User: An exposed isoleucine sits on a helix amid charged side chains, at the site where a nanobody meets a YceI family protein from Cellvibrionales.

Target: MKKLFCAAALALAASGLNALEMDSSRSTLNITSVKNDRFAELFTFEKVAGSIDDASGKATIEIALDSINSGIEIRDERMRKYLFDTAQYKTANFVADVDLESVSALKAGEQQAVELKGELTLNGNTVPMVFQTQVTRLSGGELSVATVTPGFIDVTRHKLAPGIGKLRSLAGLNNISLAVPVTFSVIFK

Starting nanobody: EVQLVESGGGVVQPGGSLRLSCAASGSFFSDSELAWYRQAPGKQRELVALIDKEADTTSADSVKGRFTISRVNAKDTVYLQMNSLRPEDTALYYCYMFREYGDRPHQYWGQGTLVTVSS

How do they fit together?

Expert: Numbering each chain sequentially, that residue is the target's Ile74. With Ile72 it forms a hydrophobic patch under the nanobody's CDR2 and CDR3 loops, while nanobody acids pair with target residues including Arg78 and Lys166. All structures and outcomes here are computed, and none is measured. Each step makes swaps in the reference, the best nanobody so far, and is compared with it.

User: What about isoleucine in place of Lys53, tryptophan in place of Thr58 and tyrosine in place of Pro105?

Expert: Lys53 hydrogen-bonds to the target's Ser169 backbone and touches Leu170, Thr58 hydrogen-bonds to target Lys81, and Pro105 rests on target Ile72. The trio ranks worse. No reliable pose emerges, and no single swap can be blamed.

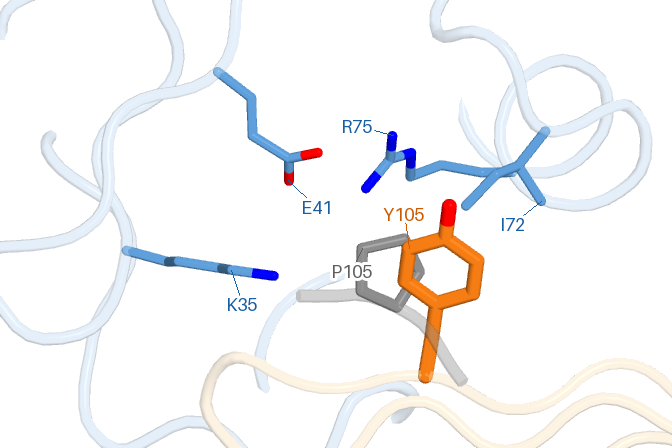
Tyrosine (orange) in place of Pro105 (gray), with target Lys35, Glu41, Ile72 and Arg75 (blue). In every panel, a dashed line is a polar contact in that particular model; the discussion ignores those that don't recur across predictions.

User: Glycine in place of Asp103, which lies against target Phe39?

Expert: Computed binding holds level, so the reference stays. Glycine's backbone hydrogen-bonds to target Lys35, perhaps offsetting the lost packing.

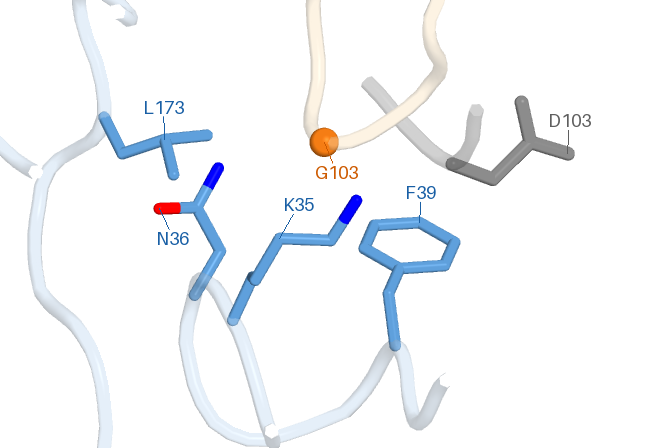
Glycine in place of Asp103, with target Lys35, Asn36, Phe39 and Leu173.

User: Lysine in place of Phe98, which covers target Ile72 and Ile74?

Expert: That is predicted to weaken binding. The pose is uncertain, but a charge probably suits this greasy patch poorly.

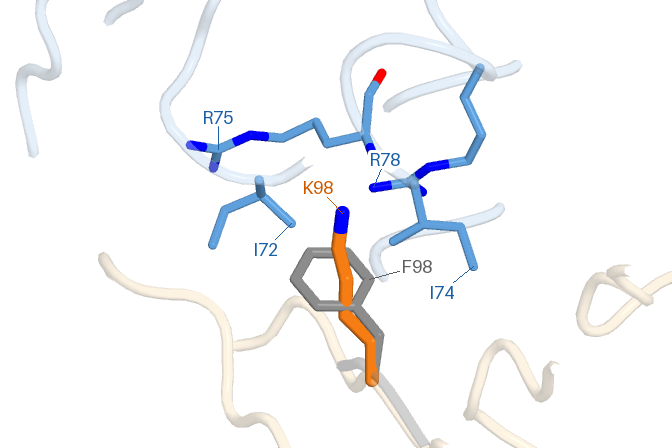
Lysine in place of Phe98, overlaid on the earlier pose, with target Ile72 and Ile74.

User: And leucine in place of Phe98?

Expert: It ranks about the same and is not kept. Leucine still touches target Ile72, apparently an adequate hydrophobic substitute, though nanobody Asp52 loses its hydrogen bond to target Tyr82.

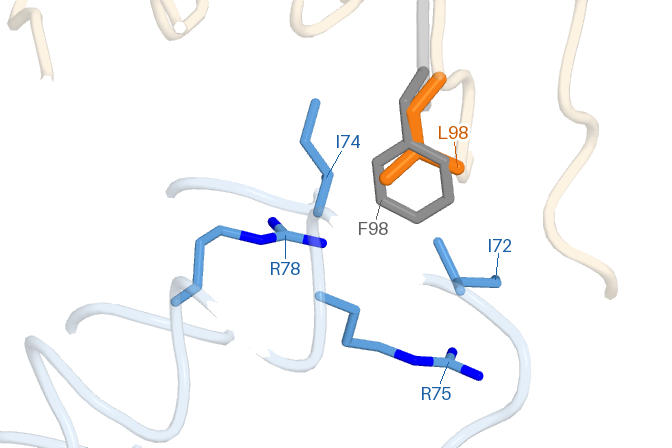
Leucine in place of Phe98, with target Ile72, Ile74, Arg75 and Arg78.

User: Proline in place of Asp103, beside target Phe39?

Expert: It scores alongside the reference, which stands. Its placement is too doubtful for contacts to explain why.

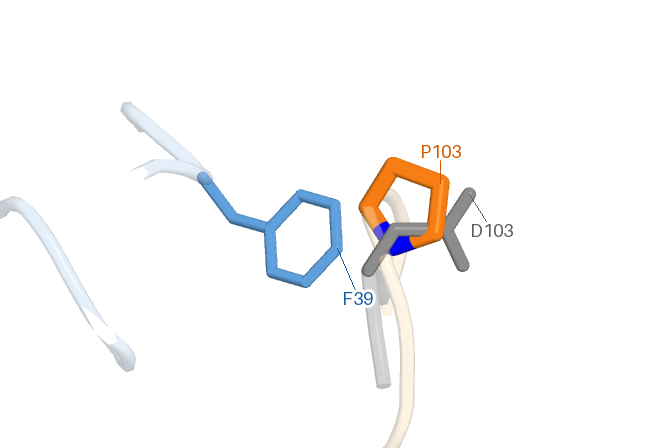
Proline in place of Asp103, with target Phe39.

User: Arginine in place of Gln107, which leans on target Ile72?

Expert: Computed binding goes down. There is no dependable pose, though a bulky cation may be unwelcome beside the hydrophobic patch.

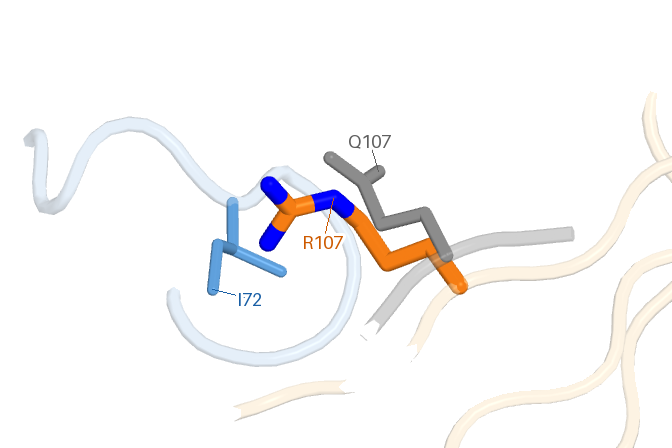
Arginine in place of Gln107, with target Ile72.

User: Methionine in place of Phe98, over the target's isoleucines?

Expert: It scores below the reference, with its geometry unresolved. Since leucine is tolerated, the position may prefer a ring or branched hydrophobe to a flexible chain.

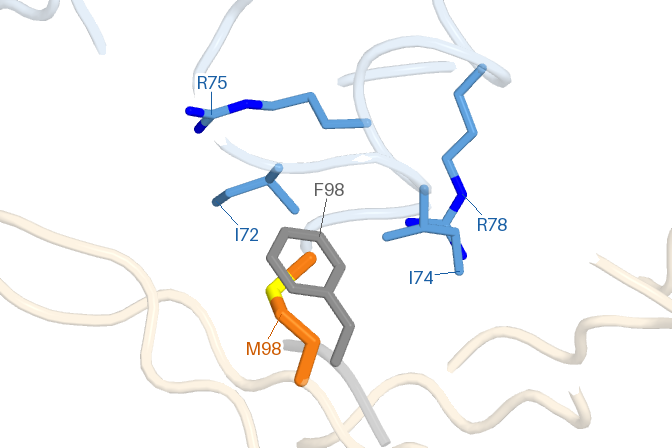
Methionine in place of Phe98, with target Ile72, Ile74, Arg75 and Arg78.

User: What about phenylalanine in place of Leu50, aspartate in place of Glu54 and leucine in place of Phe98?

Expert: Leu50 touches target Ile74 and Glu77, Glu54 forms a salt bridge with target Lys166, and Phe98 covers both isoleucines. The combination ranks better and becomes the reference. Phe50 additionally reaches target Arg78, Leu98 touches both isoleucines, and nanobody Leu47 meets Ile74. Asp54 only grazes target Lys166 and Leu170, and nanobody Asp56 loses its bridge to Lys166. Fuller packing may outweigh the lost charge pairs, but the credit belongs to the set.

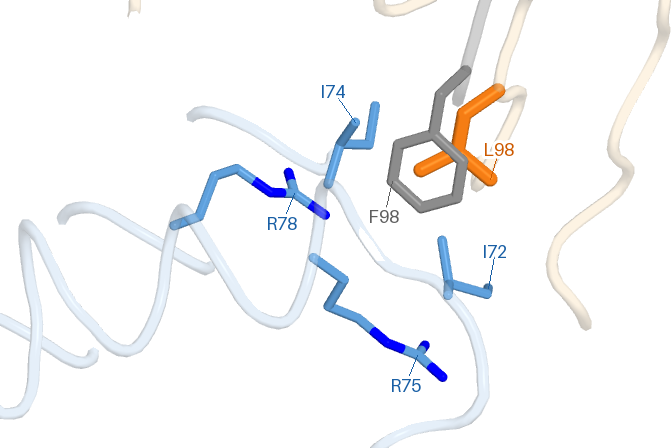
Leucine in place of Phe98, with target Ile72, Ile74, Arg75 and Arg78.

User: Tryptophan in place of Thr58 alone, where threonine hydrogen-bonds to target Lys81?

Expert: This is predicted to strengthen binding and is carried forward. Tryptophan lies against target Glu77 and hydrogen-bonds to it, probably helping by combining a broad surface with a polar contact. The first step's loss may therefore reflect its other swaps or its different background.

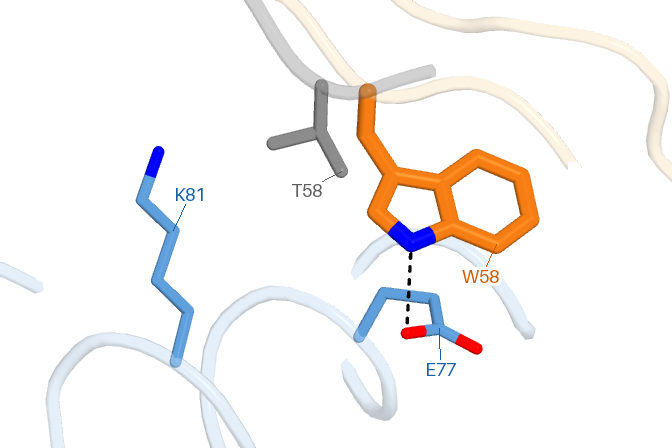
Tryptophan in place of Thr58, with target Glu77 and Lys81.

User: Glycine in place of Asp103 on this reference?

Expert: Here Asp103 touches target Phe39, and its backbone hydrogen-bonds to target Lys35. The ranking hardly moves, and aspartate stays. Glycine keeps the backbone bond, suggesting the side chain matters little, while nanobody Leu98 slips off target Ile74.

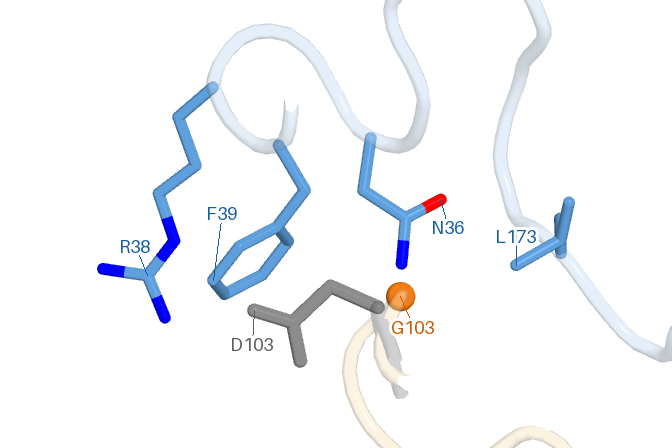
Glycine in place of Asp103, with target Asn36, Arg38, Phe39 and Leu173.

User: Isoleucine in place of Lys53, isoleucine in place of Tyr96 and tyrosine in place of Glu100?

Expert: Lys53 hydrogen-bonds to the target backbone at Ser169 and Leu170, Tyr96 touches target Ile74, and Glu100 pairs with target Arg75 and touches Ala171. The variant ranks far worse and has no trustworthy pose. Removing those polar partners may be costly, but the swaps cannot be separated.

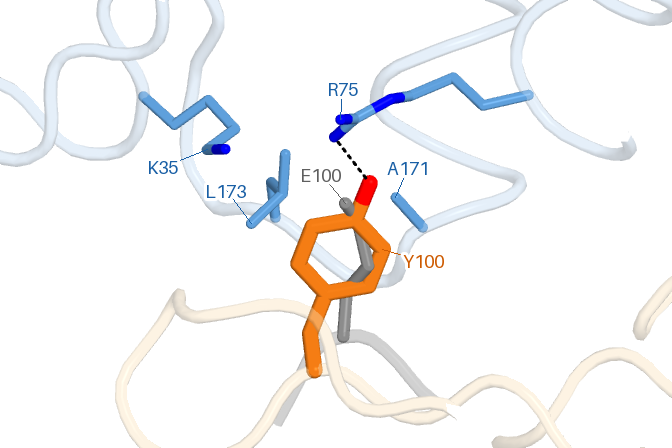
Tyrosine in place of Glu100, with target Lys35, Arg75, Ala171 and Leu173.

User: Alanine in place of Glu33, which forms a salt bridge with target Arg78?

Expert: Computed binding goes up sharply, making this the reference. Alanine nestles against target Ile74, while nanobody Asp54 settles on target Leu170 and nanobody Phe50 leaves Arg78. Burying a carboxylate beside Ile74 plausibly costs more than its bridge repays, and Arg78 still has partners in nanobody Asp52 and Glu100.

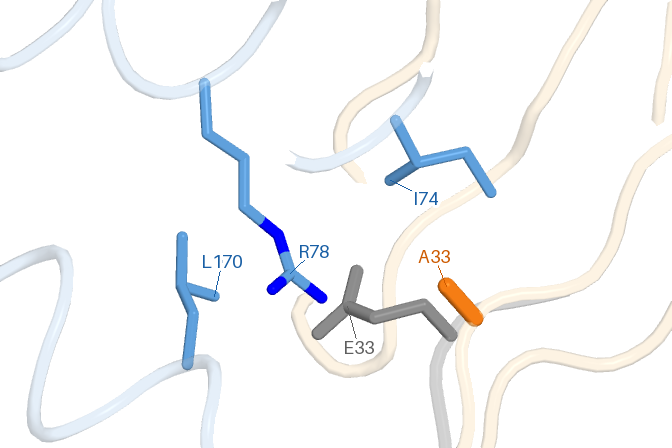
Alanine in place of Glu33, with target Ile74, Arg78 and Leu170.

User: Methionine in place of Phe50, phenylalanine in place of Lys53 and lysine in place of Gly102?

Expert: Phe50 covers target Ile74 and Glu77, Lys53 hydrogen-bonds to the target backbone, and Gly102 skims target Asn36 and Leu173. This scores far below the reference. Met50 keeps only Ile74, Phe53 touches target Leu170 without hydrogen bonds, and Lys102 finds no lasting partner. Nanobody Ala33 and Asp54 also lose their packing, so the damage may be shared.

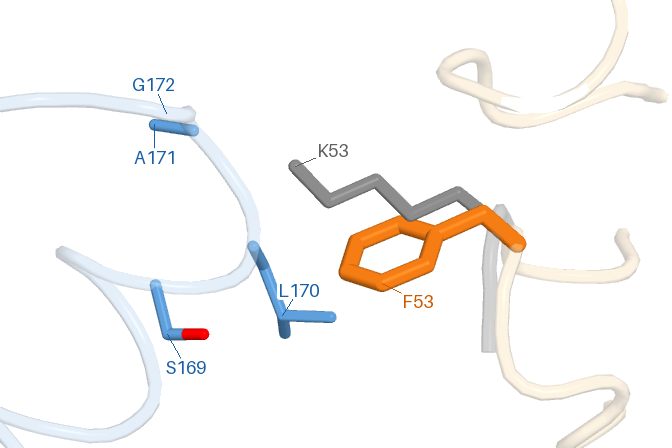
Phenylalanine in place of Lys53, with target Ser169, Leu170, Ala171 and Gly172.

User: Glutamate in place of Asp52, which pairs with target Arg78 and touches Leu170?

Expert: Predicted binding is essentially unchanged, so aspartate remains. Glutamate preserves both contacts, which may be enough, although nanobody Lys53 loses its hydrogen bond to Leu170 and nanobody Asp54 its packing there.

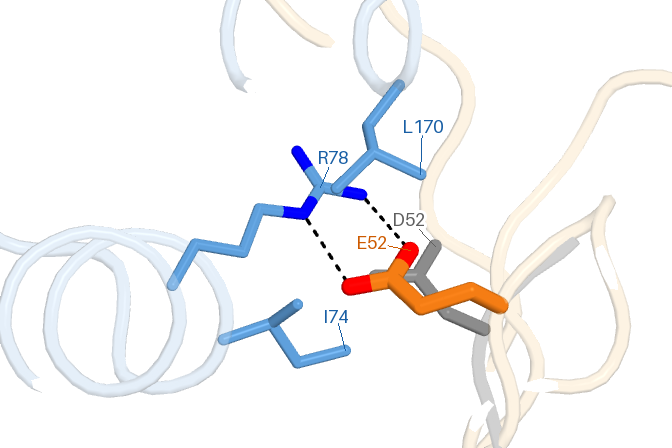
Glutamate in place of Asp52, with target Ile74, Arg78 and Leu170.

User: Lysine in place of Arg104, which just brushes target Lys35?

Expert: It ranks level and is not adopted. Lysine is equally peripheral and keeps the charge, so presumably little changes.

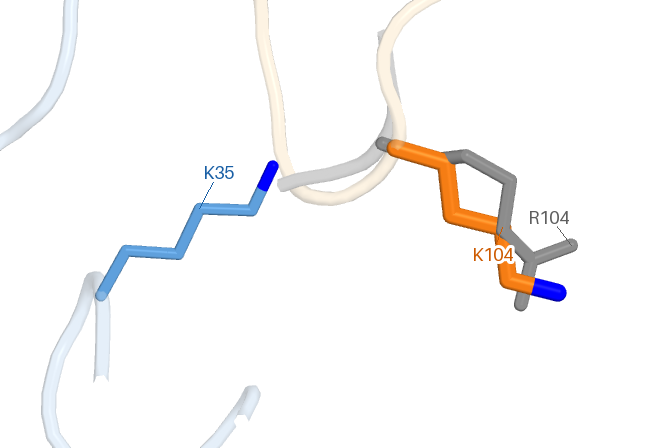
Lysine in place of Arg104, with target Lys35.

User: Tyrosine in place of Phe50, tyrosine in place of Asp56 and lysine in place of Arg104?

Expert: Phe50 covers target Ile74 and Glu77, Asp56 pairs with target Lys81 and hydrogen-bonds to Tyr82, and Arg104 grazes target Lys35. Together the swaps score about even, leaving the reference intact. Tyr50 and Lys104 mirror the old contacts, while Tyr56 rests on Lys81, perhaps trading polar bonds for comparable packing.

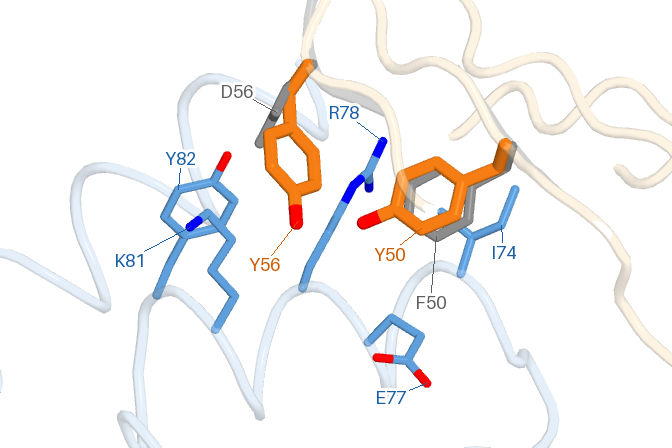
Tyrosines in place of Phe50 and Asp56, with target Ile74, Glu77, Arg78, Lys81 and Tyr82.

User: Leucine in place of Asp54, histidine in place of Tyr96 and asparagine in place of Arg104?

Expert: Asp54 pairs with target Lys166 and touches Leu170, Tyr96 sits on target Ile74, and Arg104 skims target Lys35. The set is predicted to weaken binding. Leu54 keeps only Leu170, His96 scarcely reaches Ile74, and Asn104 stays marginal. Nanobody Asp56 switches from target Lys81 to Lys166, and nanobody Lys53 loses its bond to Leu170. Thinner cover on Ile74 and rearranged charge pairs could both contribute.

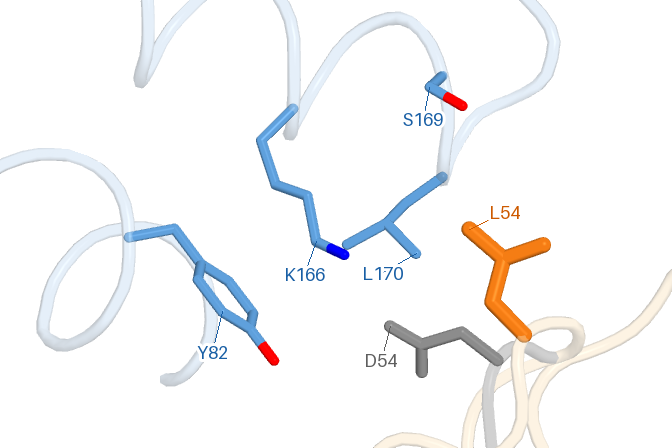
Leucine in place of Asp54, with target Tyr82, Lys166, Ser169 and Leu170.

User: Which design is best overall?

Expert: The one carrying Ala33, Phe50, Asp54, Trp58 and Leu98, which ranks far better than the start and has a confidently predicted interface.

Its sequence: EVQLVESGGGVVQPGGSLRLSCAASGSFFSDSALAWYRQAPGKQRELVAFIDKDADTWSADSVKGRFTISRVNAKDTVYLQMNSLRPEDTALYYCYMLREYGDRPHQYWGQGTLVTVSS

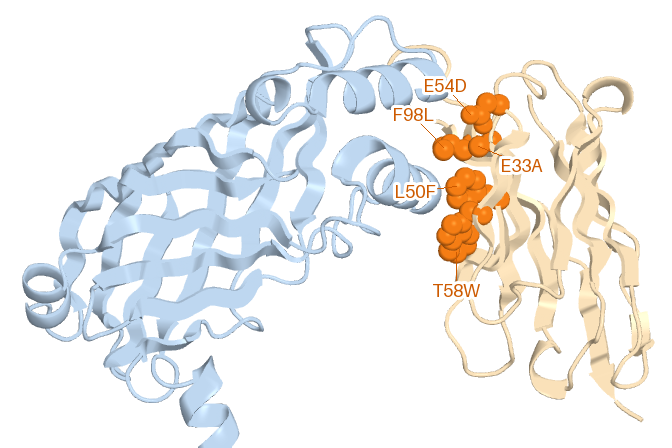
The final complex, with the target pale blue, the nanobody pale orange and changed side chains as orange spheres.

User: What does this target want from a binder?

Expert: The predictions favor hydrophobic cover over target Ile72 and Ile74. On the nanobody, that means a small nonpolar residue at 33, aromatics at 50 and 96, and leucine or phenylalanine at 98, with tryptophan at 58 against target Glu77. Only the gains at 33 and 58 are isolated by single swaps.

Around that core, the favored design has acids at 52 and 100 for target Arg78, at 54 for target Lys166 and at 56 for target Lys81, plus lysine at 53 for the target backbone. Nanobody positions 103 and 104 look tolerant.

The predictions argue against glutamate at 33 despite its salt bridge, lysine or methionine at 98, and arginine at 107. Hydrophobic replacements at 53 also look risky, though they appear only alongside other swaps.